Designing a nanobody against an anti-sigma factor antagonist

How does a binder hold a surface where charged and oily side chains sit side by side? Our target, an anti-sigma factor antagonist from Acidobacteriota, presents a mostly helical site with arginines and glutamates among leucine, isoleucine and valine. A binder must cover the nonpolar parts without leaving buried polar groups unpartnered.

Target sequence: MPVSLRKQGSVAILELNGKLSLGNSLEEFRAKWSDAVATGARDLVINLTRVPMVDSSGIGSLIRCHSAVTAAGGKVRLVGVGEMVRQSLKVTRLERVFEFYGDEASALASLGASA

Starting nanobody: QVQLVESGGGLVQAGGSLRLSCAVSGRTSDIDALGWFRQAPGKEREFVATILVILDLKLYADSVKGRFTISRDTAKNMVFLQMNSLKIEDTALYYCAVDTPDSSGKVYRPENYNYWGQGTQVTVSS

Co-folded model of the target and the binder:
């Protein structure tokens, strides 16, 4: 699963392409968010527009990411969450924890990153 | 349908520790989130810590991370807040709160909690 990393100020933007599920996708995701934090990012935008599904291992990976970023004092924003992924987050009650946005611009605005 | 009773508050010196307890009774099978909030004089009620029950996921306010630990004893319907390295700024009335599964709002917002205890006072002195 390709994961691209972009930066805008102290915000890292991770764009995932493919299923977030048991297998190499979890380590690729962890490696990218770890690199972003290690190189100075405080806040994380996770763009899930091209993620069609998340299994239970993928849910665990999102939780670990959220915990790691917030432990360092940052915030996490989810972008472009499709209905299948949204339902997976709903049944685990994680919609009460994650902040959802339709696009990267609105997620960045929520973090004060618009200039 | 749910009743909450806090205990364990008191006077403590800065740097000290306290453990708060919350006894939860009534219809406890419908609990989705259990949390601690606090209110200092003249301030709004603020989030301290919460447990989202289904995943036992614990969330903390930035001001208490690394110092406070939320936990629960499901068999005894108890919720605890271990408070270490207490600061003068932690002085507040501490409330236990419970929310049910029909809420869709964020667990760190006090307006999303349906049931509240009477509070227990924590006072931190220099």
């Amino acid at each position: 699963m390709p994961v691209s990393l972009r930066k805008q100020g102290s915000v890292a933007i991770l764009e995932l392409n493919g299923k977030l599920s048991l297998g190499n996708s979890l380590e690729e995701f962890r490696a990218k968010w770890s690199d972003a934090v290690a190189t100075g990012a405080r806040d994380l935008v996770i763009n899930l527009t091209r993620v069609p599904m998340v299994d239970s291992s993928g849910i665990g990976s999102l939780i670990r990411c959220h915990s790691a970023v917030t432990a360092a004092g940052g915030k996490v924003r989810l972008v472009g969450v499709g209905e299948m992924v949204r339902q997976s987050l709903k049944v685990t009650r994680l919609e009460r924890v994650f902040e959802f946005y339709g696009d990267e611009a609105s997620a960045l605005a929520s973090l004060g990153a618009s200039a | 349908q749910v009743q909450l009773v806090e205990s364990g508050g008191g006077l403590v010196q800065a740097g000290g520790s306290l453990r708060l307890s919350c006894a939860v009774s009534g219809r406890t099978s419908d609990i989705d989130a259990l949390g601690w909030f606090r209110q200092a004089p003249g301030k709004e009620r603020e989030f301290v810590a919460t447990i989202l029950v289904i995943l036992d996921l614990k969330l903390y306010a930035d001001s208490v991370k690394g110092r406070f630990t939320i936990s629960r004893d499901t068999a005894k319907n108890m919720v605890f807040l271990q408070m270490n390295s207490l600061k003068i700024e932690d002085t507040a009335l501490y409330y236990c709160a419970v929310d049910t599964p029909d809420s869709s709002g964020k667990v760190y917002r006090p307006e999303n909690y349906n049931y509240w205890g009477q509070g227990t006072q924590v006072t931190v002195s220099s």

All structures and binding outcomes here are computed predictions, and none is measured. Residues are numbered sequentially along each chain, not by an antibody scheme. Target residues are always labelled as such; the rest are the binder's. Each variant is compared with the parent, the best design so far.

1. Q: True or false: relative to the parent, K106->V would favor binding? A: False; it is predicted to disfavor binding strongly. In CDR3, K106 hydrogen-bonds to the backbone of target E95 and F98 and lies against target R96. The variant has no reliable bound arrangement, plausibly because valine has neither lysine's reach nor its amino group. K106 stays.

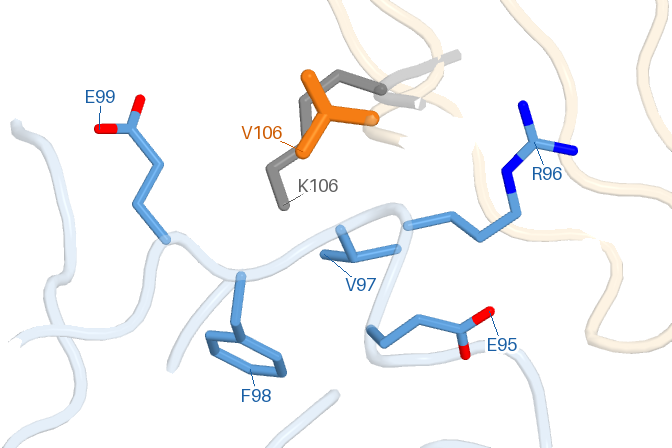
K106->V beside target E95, R96, V97, F98 and E99, with the old side chain gray, the new one orange and target residues blue. In every panel, a dashed line is a polar contact in that particular model; the description keeps to bonds found in a majority of the models.

2. Q: Does D99->R disrupt the binder's association with the target? A: Yes, predicted association is severely disrupted. D99 in CDR3 forms a salt bridge with target R96. Arginine would bring a bulky positive group up to another positive group, which may explain why the variant cannot be placed with confidence. The parent stands.

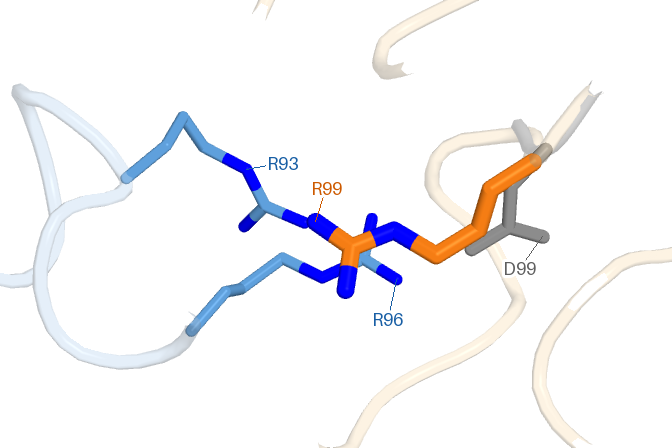
D99->R, laid onto the parent's pose, with target R93 and R96.

3. Q: Does the N112->L variant represent an improvement in binding? A: No, a large predicted regression. N112 in CDR3 only grazes target R96, yet with leucine the binding mode becomes uncertain. So faint a contact does not explain so large a loss. N112 stays.

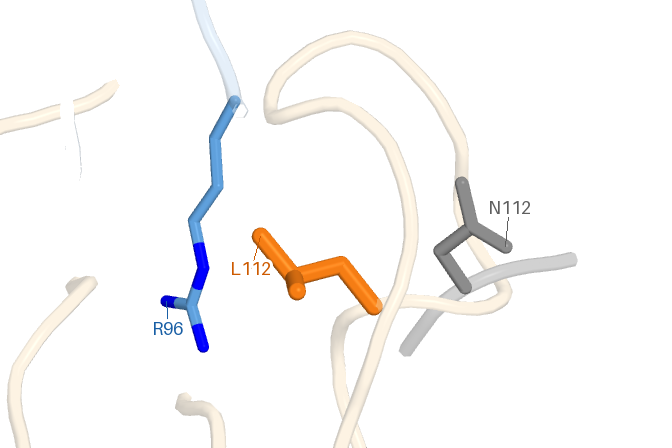
N112->L with target R96.

4. Q: Would L57->Y together with S103->Q be a gain or a loss for binding? A: A predicted gain. In CDR2, L57 touches target V97. Tyrosine keeps that contact, extends across target I63, H66 and S67, and hydrogen-bonds to target H66 and the backbone of target S67. In CDR3, Q103 makes the same backbone hydrogen bond to target R93 as serine. The tyrosine's broad ring and polar tip seem suited to this helix, but the edits come together, so neither can claim the gain alone. Both enter the parent.

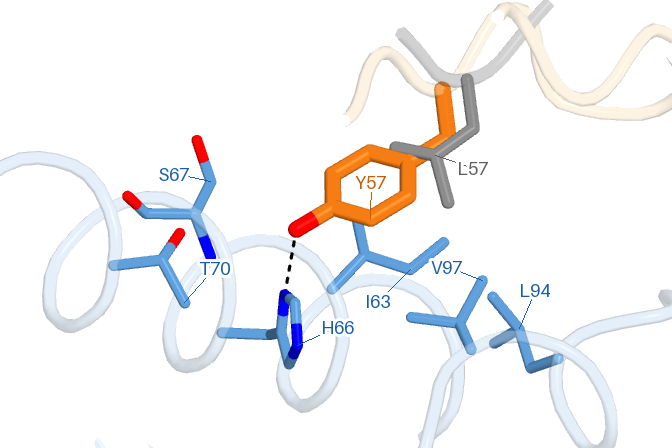
L57->Y with target I63, H66, S67, T70, L94 and V97.

5. Q: True or false: Y108->P would favor binding? A: False; modelled binding is far worse. Y108 in CDR3 hydrogen-bonds to target E99, while the variant finds no convincing fit. Proline cannot donate that bond and also restricts the backbone, and either effect could be responsible. Y108 stays.

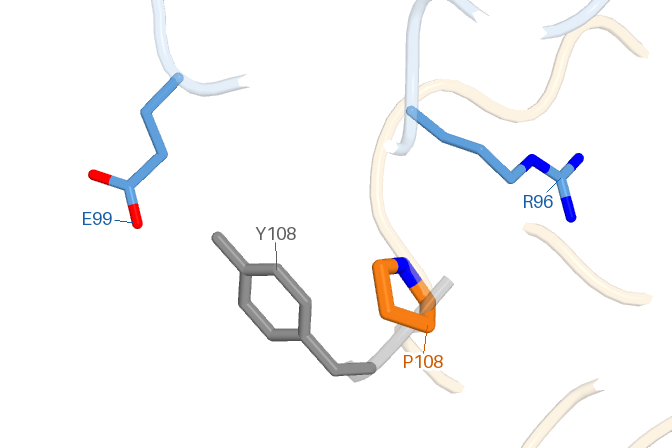
Y108->P with target R96 and E99.

6. Q: Does L52->A disrupt association with the target? A: Yes, and severely, in the prediction. L52 in CDR2 rests against target R93, and trimming it leaves no dependable complex. Arginine has a hydrocarbon stem that a leucine can cover, and alanine is probably too short for the job. The edit is dropped.

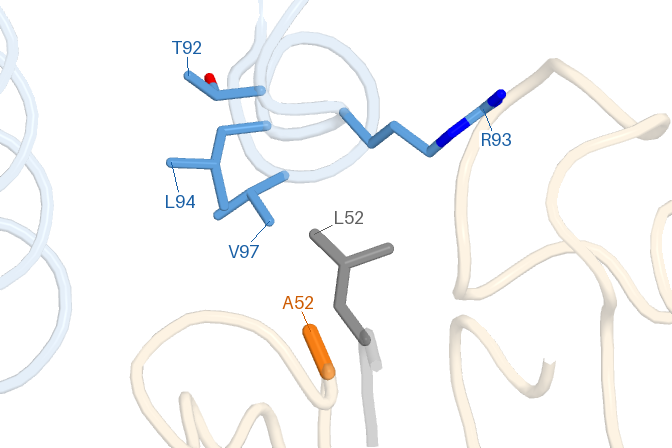
L52->A with target T92, R93, L94 and V97.

7. Q: Does the A33->L variant represent an improvement? A: Yes, an improvement in predicted binding. A33 in CDR1 has no steady contact with the target, whereas leucine reaches target R96. Elsewhere, Y57 loses touch with target V97, and P101 loses its backbone hydrogen bond to target R93. The added nonpolar cover for the arginine appears to outweigh these losses. L33 joins the parent.

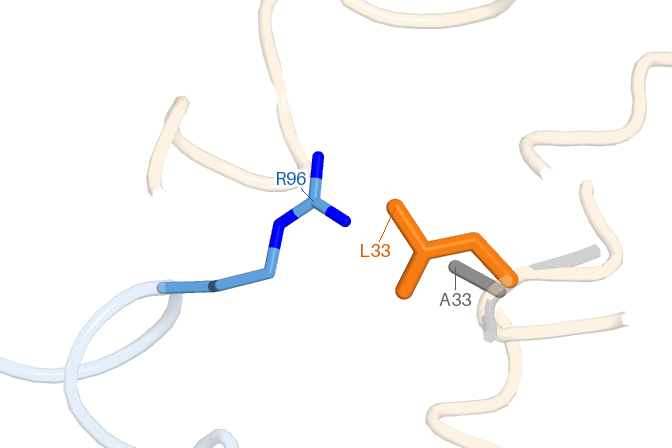
A33->L with target R96.

8. Q: Would L52->W with I54->H be a gain or a loss? A: A large loss in computed binding. Both CDR2 residues lean on target R93 in the parent, and the variant's placement is unresolved. Rigid rings may fit poorly where aliphatic chains sit, though we cannot divide the blame between the edits. Neither is kept.

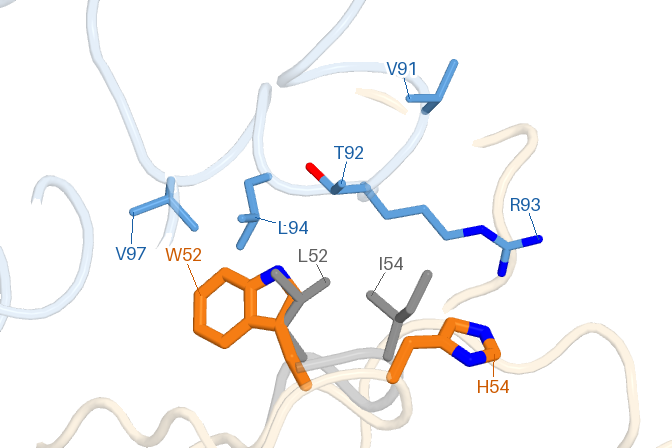
L52->W and I54->H with target V91, T92, R93, L94 and V97.

9. Q: True or false: Y57->I would favor binding? A: False; it is expected to disfavor binding greatly. Y57 spans target I63, H66 and S67 and hydrogen-bonds to the latter two. With isoleucine, no trustworthy complex emerges. A shorter side chain without a hydroxyl presumably cannot replace those interactions, however hydrophobic it is. Y57 stays.

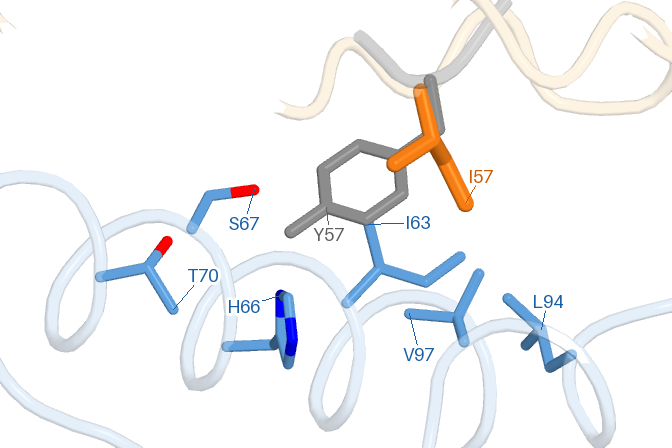
Y57->I with target I63, H66, S67, T70, L94 and V97.

10. Q: Does L52->T disrupt association? A: Yes, modelled association is badly disrupted. Leucine's contact with target R93 gives way to an ill-defined interface. Threonine is larger than alanine but still shorter than leucine, and more polar, which suggests that this position needs nonpolar reach. L52 stays.

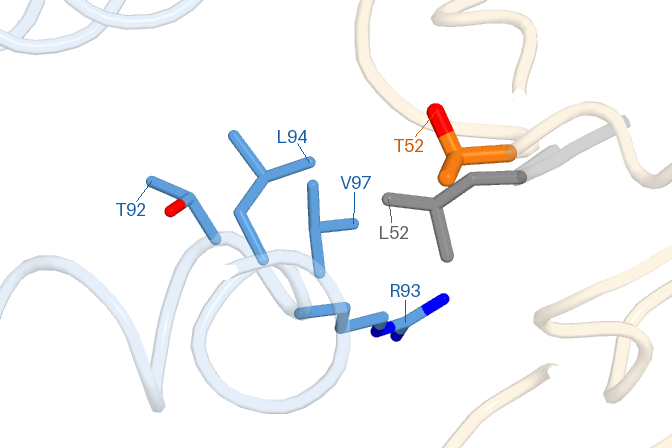
L52->T with target T92, R93, L94 and V97.

11. Q: Does the D32->E variant represent an improvement? A: No; predicted binding is about the same. At this CDR1 position, either acid sits against target R93 and forms salt bridges with target R93 and R96, although L33 loses its contact with target R96 in the variant. The flexible arginines seem able to accommodate an extra methylene when the charge is preserved. The parent keeps D32.

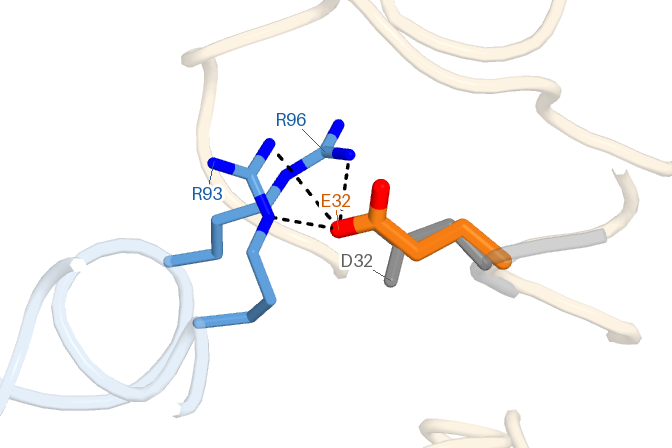
D32->E with target R93 and R96.

12. Q: Would Q103->E be a gain or a loss? A: Neither one; computed binding hardly moves. Q103 makes a backbone hydrogen bond to target R93, while glutamate merely brushes that residue and forms no salt bridge. An acid near an arginine, we may infer, is not automatically useful. Q103 stays.

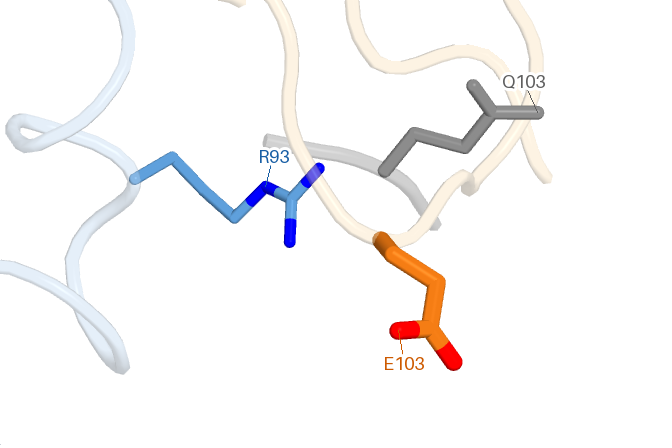
Q103->E with target R93.

13. Q: True or false: D32->Q with L52->R would favor binding? A: False; the pair is predicted to disfavor it strongly. Glutamine removes the charge that pairs with target R93 and R96, and arginine puts a positive charge where leucine meets target R93. Either could account for the lack of a credible bound structure. Both are discarded.

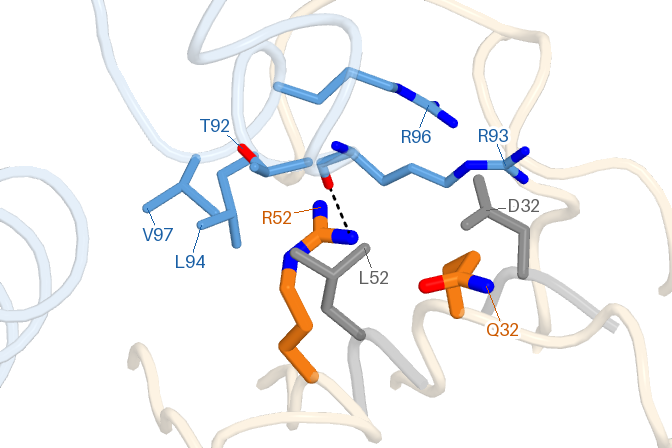
L52->R and D32->Q with target T92, R93, L94, R96 and V97.

14. Q: Does L55->A disrupt association? A: Yes, predicted association is weakened. L55 in CDR2 covers target I63 and L94, and alanine reaches only the latter. L52 gains contact with target L94 and Y57 regains target V97, but these apparently do not make up for the thinner cover on this hydrophobic patch. L55 stays.

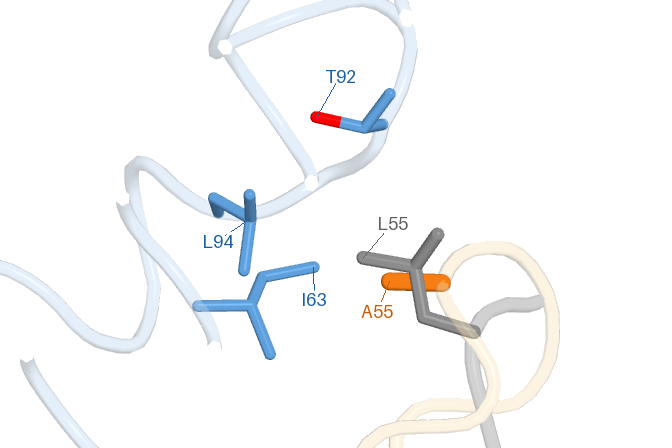
L55->A with target I63, T92 and L94.

15. Q: Does the variant with L52->Y and K106->D represent an improvement? A: No, a large regression in modelled binding. Tyrosine puts a bulky ring where leucine meets target R93. Aspartate cannot donate lysine's hydrogen bonds to the backbone of target E95 and F98, and may be repelled by the target's nearby glutamates. No clear binding mode remains, and either edit or both could be the cause. The parent stands.

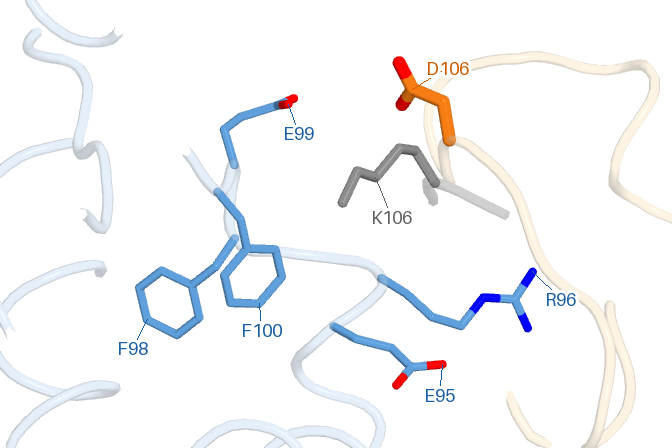
K106->D, laid onto the parent's pose, with target E95, R96, F98, E99 and F100.

16. Q: Would D99->S be a gain or a loss? A: A large gain in predicted binding. The salt bridge to target R96 becomes a hydrogen bond from serine, and S104 and N112 in CDR3 gain backbone hydrogen bonds to that same arginine. A small neutral partner may let the loop settle more closely around target R96, which still has D32 as a countercharge. That would also fit the poor showing of bulky, positive arginine at this position. S99 joins the parent.

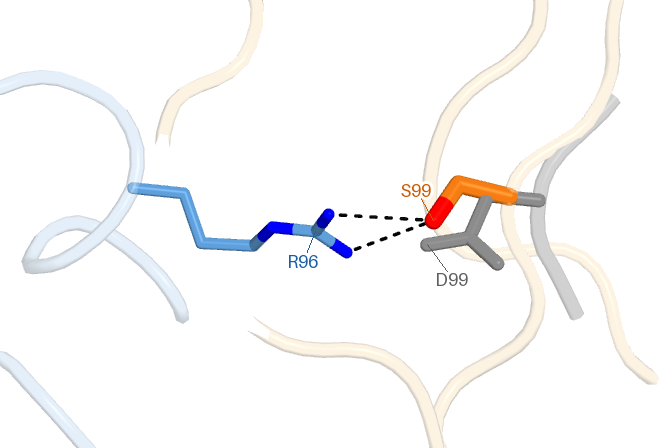
D99->S with target R96.

17. Q: True or false: S104->T would favor binding? A: False; binding is predicted to be essentially unaffected. Threonine keeps the hydrogen bond to target R96, probably because it comes from the backbone and depends little on the side chain. P101 regains its backbone hydrogen bond to target R93, with no evident benefit. S104 stays.

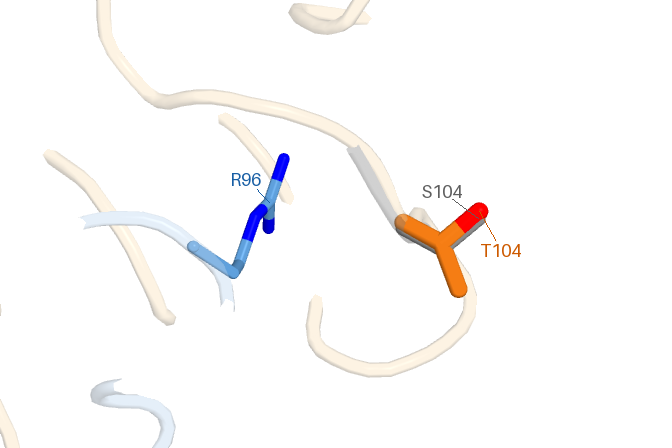
S104->T with target R96.

The best design overall carries A33->L, L57->Y, D99->S and S103->Q. It is predicted to bind far better than the starting nanobody, and its interface is modelled with confidence.

Final sequence: QVQLVESGGGLVQAGGSLRLSCAVSGRTSDIDLLGWFRQAPGKEREFVATILVILDYKLYADSVKGRFTISRDTAKNMVFLQMNSLKIEDTALYYCAVSTPDQSGKVYRPENYNYWGQGTQVTVSS

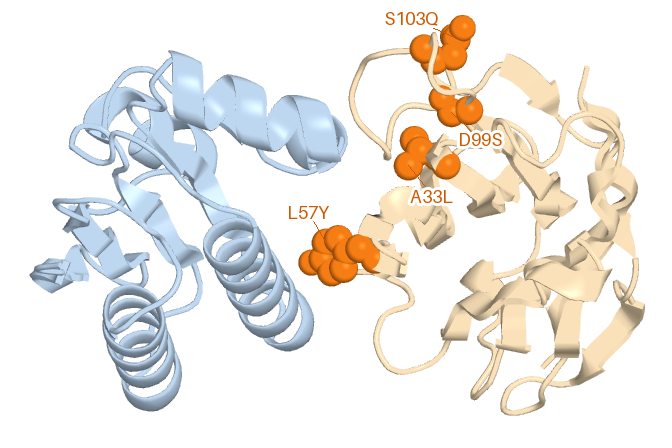
The whole final complex, with the target pale blue, the binder pale orange and the side chains that differ from the start as orange spheres.

So what does this target want from a binder? The predictions favor a close fit around target R93 and R96. That means an acid at binder position 32, either aspartate or glutamate, to bridge both arginines, with leucines at 33 and 52 lying against them. At 99 they favor small, neutral serine, accompanied by CDR3 backbone hydrogen bonds to target R96.

Around that core, they favor leucine at 55 over target I63 and L94, tyrosine at 57 along target I63, H66 and S67, lysine at 106 for the backbone of target E95 and F98, and tyrosine at 108 for target E99. The final model also has I54 against target R93, L59 against target V97, and framework D62 and K65 engaging target K75 and T70 respectively, though none of these is tested alone.

The predictions tolerate glutamate at 103 and threonine at 104 without rewarding them. They argue against shortening the side chains at 52, 55, 57 or 106, and against arginine at 99, proline at 108 or leucine at 112. Larger residues at 52 also fare badly, though they are seen only alongside a second edit.